Reshaping a nanobody against a bacterial DUF4123 domain-containing protein

Target sequence: MLFPMPLERMLDAQGRPYFLWDNDLTLEQFLERLRDPDPVVRGYCTAKLLRQARPDDALQFVTFAEIDALWPFIDRHLGREREFWTWLLARWRSLRRVAG

Starting nanobody sequence: DVQLVESGGGLVQPGGSLRLSCAASGRTISGYIMGWFRQAPGKEREFVVAINVFGRTWDAVSLEGRFTISRDNAKNTVYLQINSLRPEDTAVYYCASASSSPFFLDFSEDDFDYWGQGTLVTVSS

In silico complex, binder last:
């Protein structure tokens, strides 16, 4: 079970999420970039999300299947969070092999 | 406490579009994950699409993006837009709500606590 921040702590008064402190983007604008047809754009934005948000919050916006599919575009941008997300993704992949 | 009532089902022609509504009462939907499921005759109920409190949506890959969920928290209502209807889309469509996400975001009917009665969509063949 995931325990995300409540809405009033996730977003400021302008609808900007806490994990985009270095951008002037609303959550709606960020979600559009997560759906961009270019996987380079999706991968960079996904990596920013995984790097800068709490894991439970990040998983409100992307799935493990999406992370897995985009992994070549994500992993080099994760910085210090790369080991954590690599480990977590490996556990998800293991569960998929057993569950089908 | 929450009651969900679907509406908007009916007979439609292939290639058409349909918009289903799910009116909630008893509690506001703004704090809940909302979703749509469907059950075709003789089949198990299957996940169609969901939306979380932040507006992020997930849909079943097999449905090829033809199904779009939206929410109107002011009207306490959730919608399902169905485009490019096919005879295999014939089913009873159910609205549902959940208080939390599964850890792996692999939504199934067990993740949802409250269910509507369903509305029948029939696509002529």

The target site combines helix residues, including Leu7, Met10, Leu59, Gln60, Phe61 and Glu66, with loop residues such as Leu2, Met5 and Thr63. The nanobody meets it through CDR2 and CDR3. Both chains are numbered sequentially, without an antibody numbering scheme. All structures and binding effects here are computed, and none has been tested experimentally. Each step makes substitutions in the nanobody and is compared with the template, the best design so far.

Do phenylalanine 54 to tyrosine and glycine 55 to phenylalanine push affinity up or down? Up, by a large predicted margin. In CDR2, Tyr54 keeps the old ring's packing against target Leu7, Met10, Gln60 and Phe61 and adds a hydrogen bond to the Met5 backbone. Gly55 only grazes target Leu31, whereas Phe55 rests on Leu7. The pose also shifts, bringing binder Arg56 against target Leu34 and giving Trp58 a hydrogen bond to Glu66. Both substitutions enter the template.

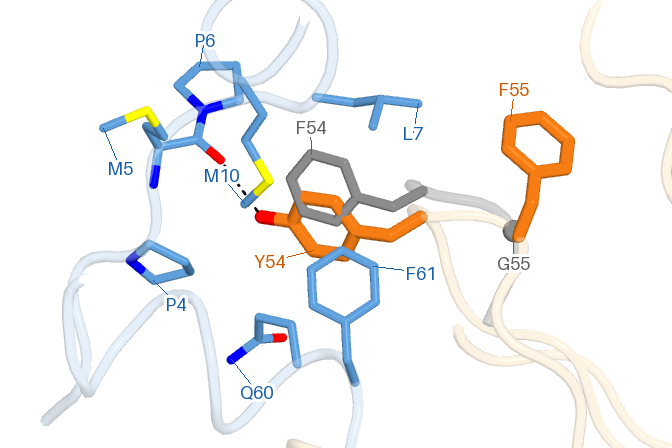
Phenylalanine 54 to tyrosine and glycine 55 to phenylalanine near target Met5, Leu7 and Phe61, with old side chains gray, new ones orange and target residues blue. Here and below, any dashes link polar atoms that lie close in one sampled model; the text counts only contacts that most of the models share.

Is the variant with glycine 31 to asparagine and tyrosine 54 to phenylalanine a stronger binder? No, it is predicted to be weaker. Position 31, in CDR1, has no steady contact either way. Phe54 still packs but lacks the hydroxyl to bond with target Met5, the likelier cause, and binder Phe55 loses Leu7. The template stays.

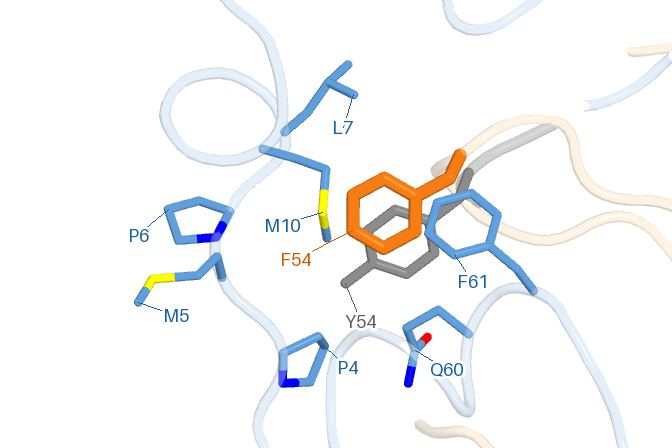
Tyrosine 54 to phenylalanine near target Pro4, Met5 and Leu7.

Are tyrosine 54 to phenylalanine, phenylalanine 55 to histidine, phenylalanine 103 to valine and phenylalanine 107 to serine an upgrade? No, a large predicted downgrade. The bond to target Met5 goes, and the more polar His55 leaves Leu7. In CDR3, position 103 trades target Leu59 and Phe64 for Met1 and Leu2, while 107 loses a faint touch on Thr63. The losses probably add up.

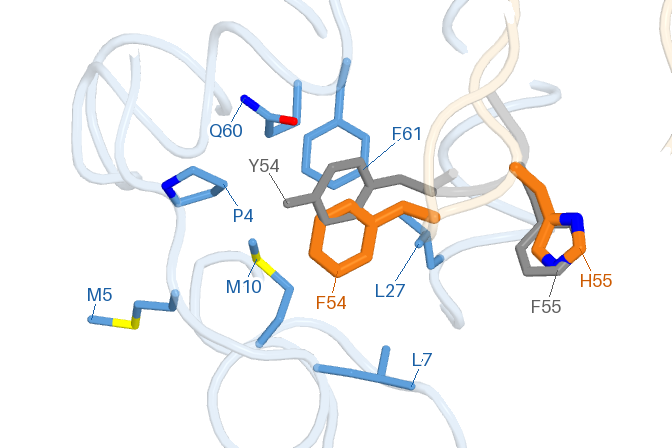
Tyrosine 54 to phenylalanine and phenylalanine 55 to histidine near target Met5, Leu7 and Phe61.

Does the variant with tyrosine 54 to threonine and phenylalanine 107 to glutamate outperform the template? No, it is predicted to underperform badly, and no reliable pose emerges. Threonine has a hydroxyl but is probably too short to replace the ring's packing, while glutamate puts a charge where a ring brushed target Thr63.

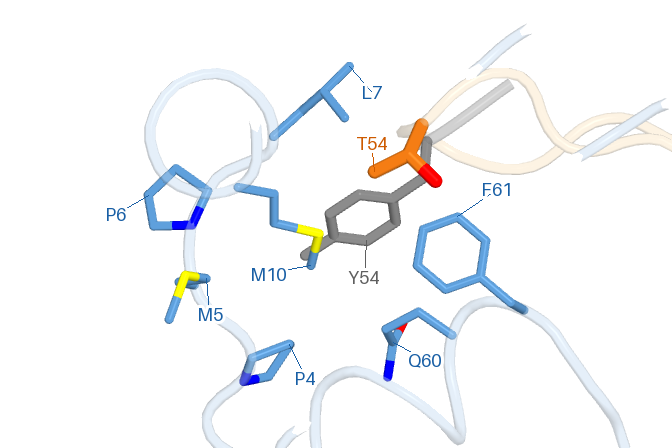
Tyrosine 54 to threonine, laid onto the template's pose, near target Met5, Leu7 and Phe61.

How do threonine 57 to tryptophan and phenylalanine 103 to leucine change binding? They boost it in the prediction. Thr57, in CDR2, scarcely reaches target Arg35, whereas Trp57 packs against it and hydrogen bonds to it through the binder's backbone. A broad aromatic ring suits arginine's flat, charged end. Leu103 keeps target Phe64 and exchanges Leu59 for Leu2. Either may contribute, and both join the template.

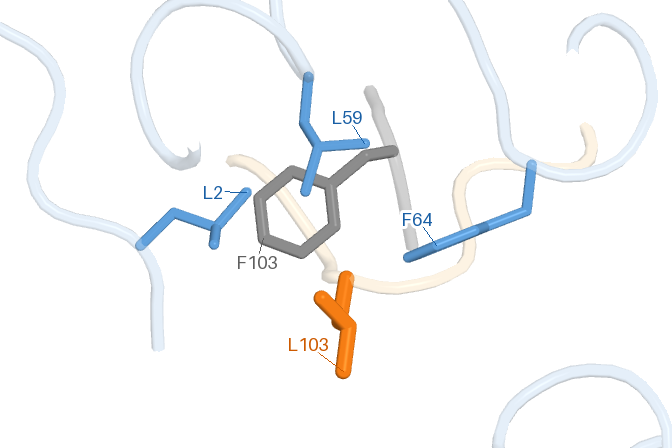
Phenylalanine 103 to leucine, with the old binder laid onto the new pose, near target Leu2, Leu59 and Phe64.

Do asparagine 52 to phenylalanine and tyrosine 54 to leucine impair binding? Yes, predicted binding is severely impaired, and the placement becomes uncertain. In the template these CDR2 residues hydrogen bond to the target backbone, at Gln60 and Met5 respectively. Neither replacement side chain can do that, which plausibly explains the drop.

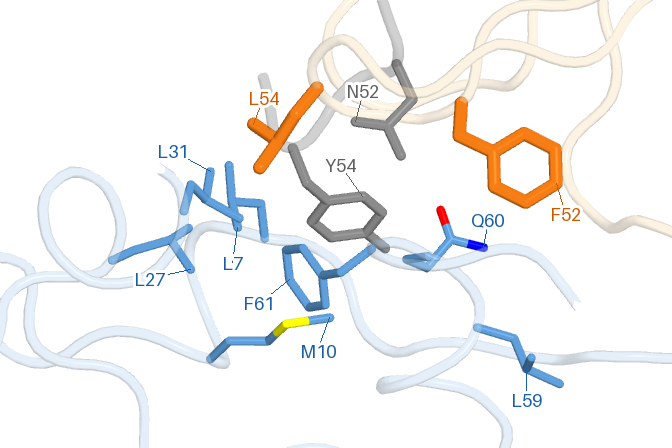
Asparagine 52 to phenylalanine and tyrosine 54 to leucine near target Leu7, Gln60 and Phe61.

Which way does affinity move with arginine 56 to lysine, leucine 103 to tryptophan, phenylalanine 104 to isoleucine and phenylalanine 107 to leucine? Far down in the prediction, without a dependable pose. The template's Arg56 lies against target Leu31, Leu34 and Phe61, hydrogen bonds to the Phe61 backbone and forms a salt bridge with Glu66. Lysine keeps the charge but may not bridge both partners. The CDR3 substitutions also alter residues that pack on target Phe64, Trp92 and Thr63, so the cause is unresolved.

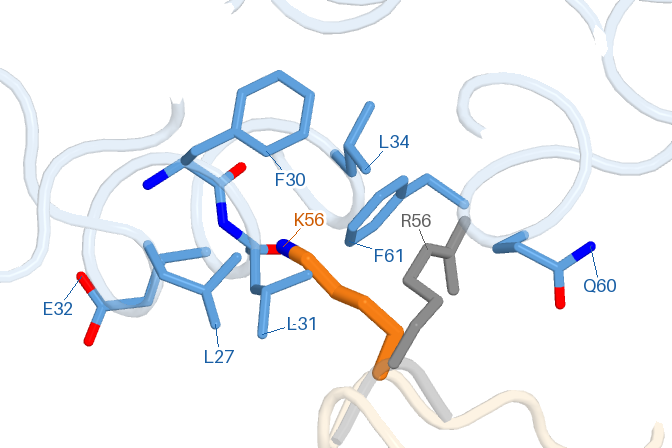
Arginine 56 to lysine, laid onto the template's pose, near target Leu31, Leu34 and Phe61.

Does the nanobody bind more strongly with isoleucine 33 to asparagine, proline 102 to lysine, leucine 105 to aspartate and glutamate 109 to threonine? Yes, it is predicted to be stronger, though the contacts hardly explain why. Asn33 in CDR1 and Lys102 and Thr109 in CDR3 make no steady contact. Leu105 grazes target Thr63, and Asp105 also brushes Trp92 and Arg96, whose positive charge might suit it. Binder Trp58 gains packing on Glu66 and Leu103 on Leu59, while Phe104 loses Trp92 and Leu95. All four enter the template.

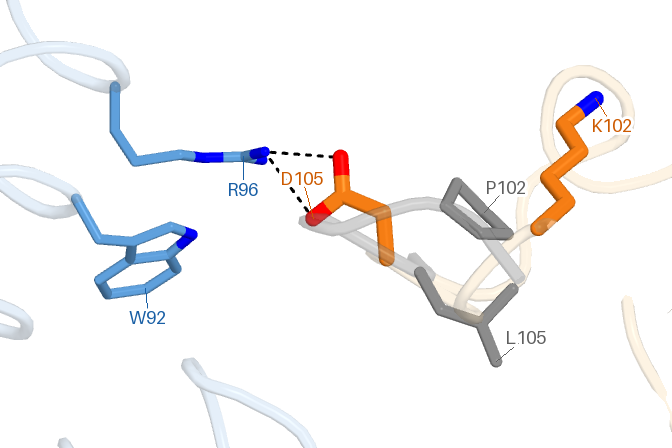
Leucine 105 to aspartate and proline 102 to lysine, with target Trp92 and Arg96.

Is it an upgrade to change tyrosine 54 to histidine, arginine 56 to asparagine, leucine 103 to valine and aspartate 105 to leucine? No, the prediction is a steep downgrade with no trustworthy pose. The shorter side chains at 54 and 56 probably cannot reach target Met5 and Glu66, and Val103 offers less surface to Leu2 and Leu59. The effect of restoring Leu105 cannot be separated out.

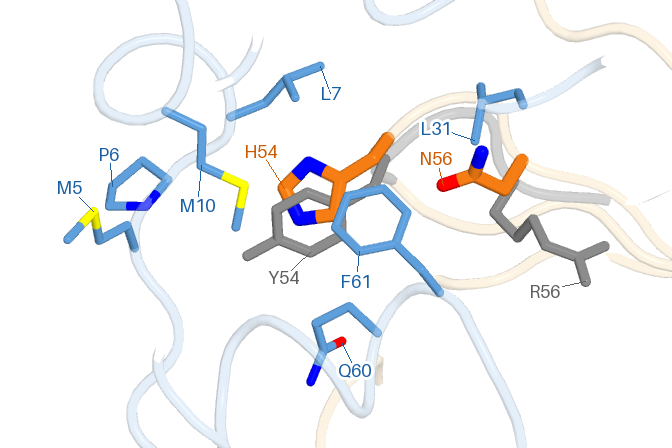
Tyrosine 54 to histidine and arginine 56 to asparagine, laid onto the template's pose, near target Met5, Leu31 and Phe61.

Does the variant with aspartate 59 to tryptophan and phenylalanine 107 to serine beat the template? No, it falls far short in predicted binding. Binder Asp59, in CDR2, forms a salt bridge with target Arg35, and Phe107 by now packs on Thr63. Neither replacement holds a steady contact, and binder Trp57 loses its hydrogen bond to Arg35 too.

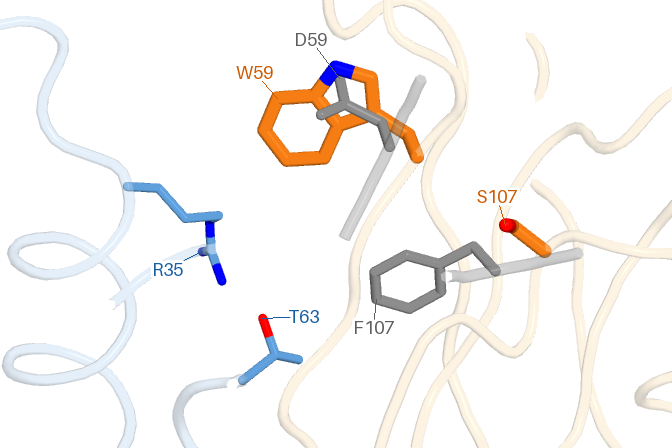
Aspartate 59 to tryptophan and phenylalanine 107 to serine, with target Arg35 and Thr63.

What do tyrosine 54 to arginine, phenylalanine 55 to tryptophan, leucine 103 to isoleucine and phenylalanine 104 to proline do to binding? They sharply erode it in the prediction, leaving the pose in doubt. Arg54 would bring charge into the greasy patch at target Leu7 and Met10, and Trp55 may crowd it. Ile103 reshapes the side chain facing Leu2 and Leu59, and proline may distort CDR3.

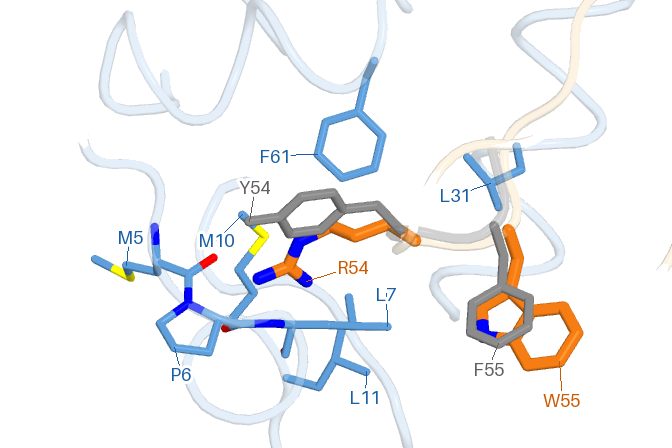
Tyrosine 54 to arginine and phenylalanine 55 to tryptophan, laid onto the template's pose, near target Leu7, Met10 and Phe61.

Is binding impaired by serine 100 to threonine and phenylalanine 107 to serine? Yes, heavily so in the model. Position 100, in CDR3, gives up only a faint touch on target Gln60, but 107 loses its packing on Thr63. Binder Trp58 also loses Thr63 and its hydrogen bond to Glu66, suggesting that the Phe107 ring helps support CDR2's contacts.

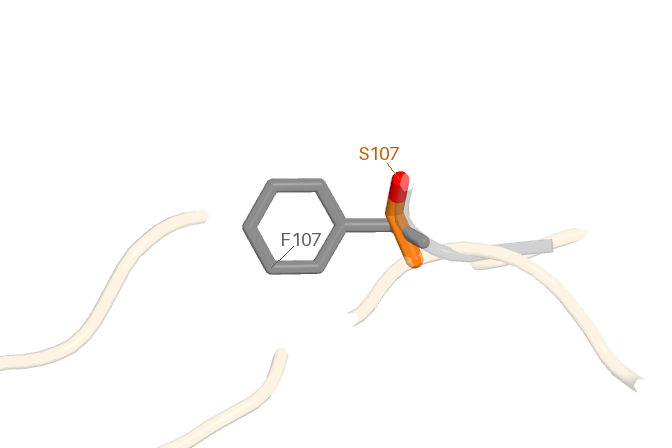
Phenylalanine 107 to serine, with the old binder laid onto the new pose and no target residue close enough to draw.

Do valine 53 to leucine and phenylalanine 55 to leucine send affinity up or down? Neither direction, the prediction suggests. Position 53 skims target Leu7 before and after, and Leu55 packs on it as Phe55 does. An aliphatic side chain seems to serve this hydrophobic contact as well as a ring. The template is unchanged.

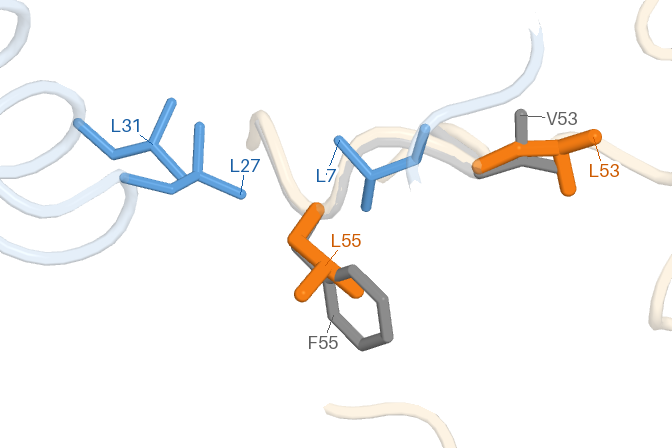
Valine 53 to leucine and phenylalanine 55 to leucine near target Leu7, Leu27 and Leu31.

Do tyrosine 54 to phenylalanine and arginine 56 to serine make a stronger binder? No, a much weaker one is predicted. Phe54 again forfeits the bond to target Met5. Little Ser56 still touches Phe61 but loses the backbone hydrogen bond, the Glu66 salt bridge and the packing on Leu31 and Leu34, probably deepening the loss.

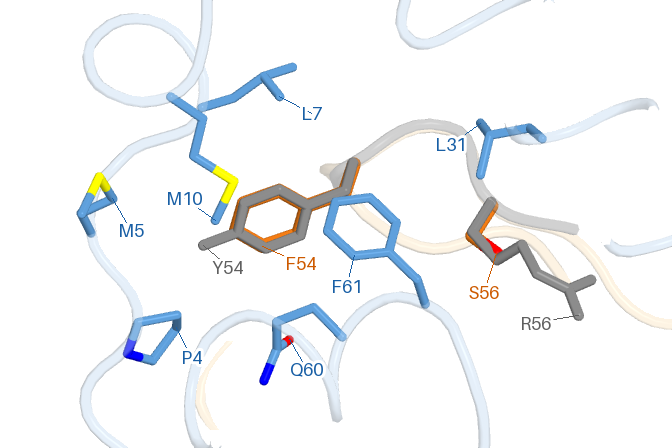
Tyrosine 54 to phenylalanine and arginine 56 to serine near target Met5, Leu31 and Phe61.

Would tyrosine 54 to leucine with arginine 56 to leucine count as an upgrade? No, it is a major predicted downgrade, and the model cannot place the nanobody with confidence. Leucines match the site's oily character but cannot bond to target Met5, Phe61 or Glu66, so hydrophobicity alone appears insufficient.

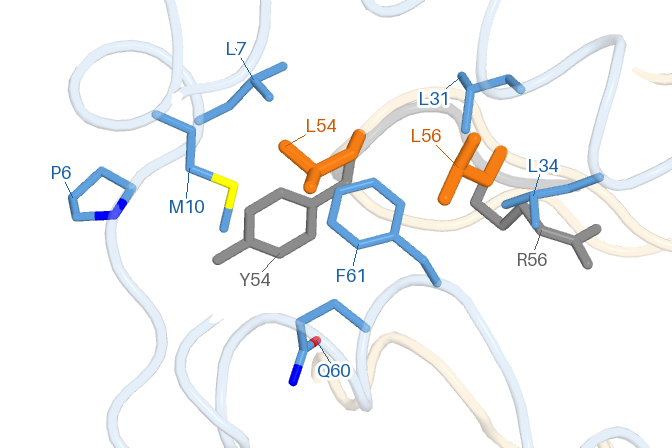
Tyrosine 54 to leucine and arginine 56 to leucine, laid onto the template's pose, near target Leu7, Leu34 and Phe61.

Does the variant with asparagine 52 to leucine and arginine 56 to valine do better than the template? No, it is predicted to do far worse, with no convincing pose. These nonpolar side chains cannot supply the hydrogen bonds to target Gln60 and Phe61 or the charge for Glu66, a likely reason.

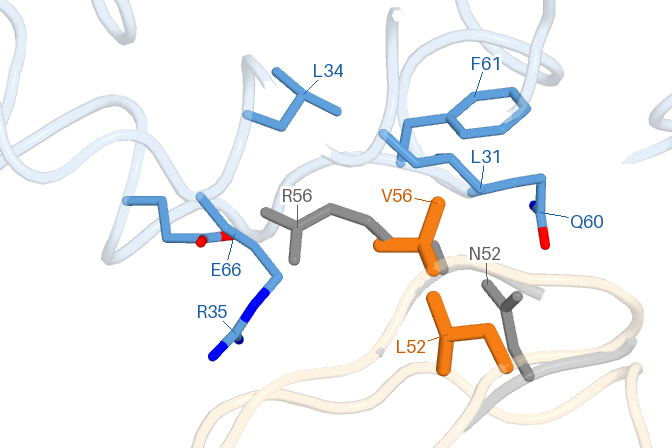
Asparagine 52 to leucine and arginine 56 to valine, laid onto the template's pose, near target Gln60, Phe61 and Glu66.

The best design is the template from step 8, which carries the substitutions of steps 1, 5 and 8. Its modelled interface is confident, and it is predicted to bind far better than the starting nanobody.

Final sequence: DVQLVESGGGLVQPGGSLRLSCAASGRTISGYNMGWFRQAPGKEREFVVAINVYFRWWDAVSLEGRFTISRDNAKNTVYLQINSLRPEDTAVYYCASASSSKLFDDFSTDDFDYWGQGTLVTVSS

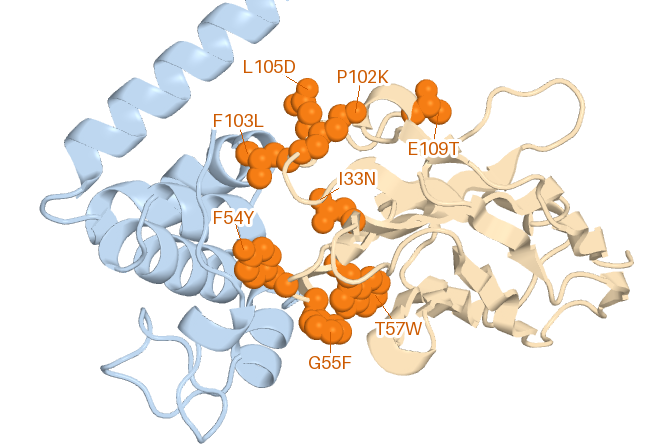
The final complex, with the target pale blue, the binder pale orange and side chains that differ from the start as orange spheres.

So what does this target want from a binder? The predictions favor a CDR2 that combines packing with well-placed polar groups: Asn52 for the target's Gln60 backbone, Tyr54 to cover Leu7, Met10 and Phe61 while bonding to Met5, and Arg56 to link Phe61 with Glu66. Position 55 suits phenylalanine or leucine against Leu7. Binder Trp57 and Asp59 engage target Arg35, and Trp58 meets Thr63 and Glu66. In CDR3, the predictions favor Leu103 against target Leu2 and Leu59, and Phe107 against Thr63.

They disfavor removing the Tyr54 hydroxyl or ring, trading the polar groups at 52 and 56 for hydrophobic ones, shortening Arg56, and replacing Asp59 or Phe107. Since every step combines substitutions, each of these single-position preferences remains an inference.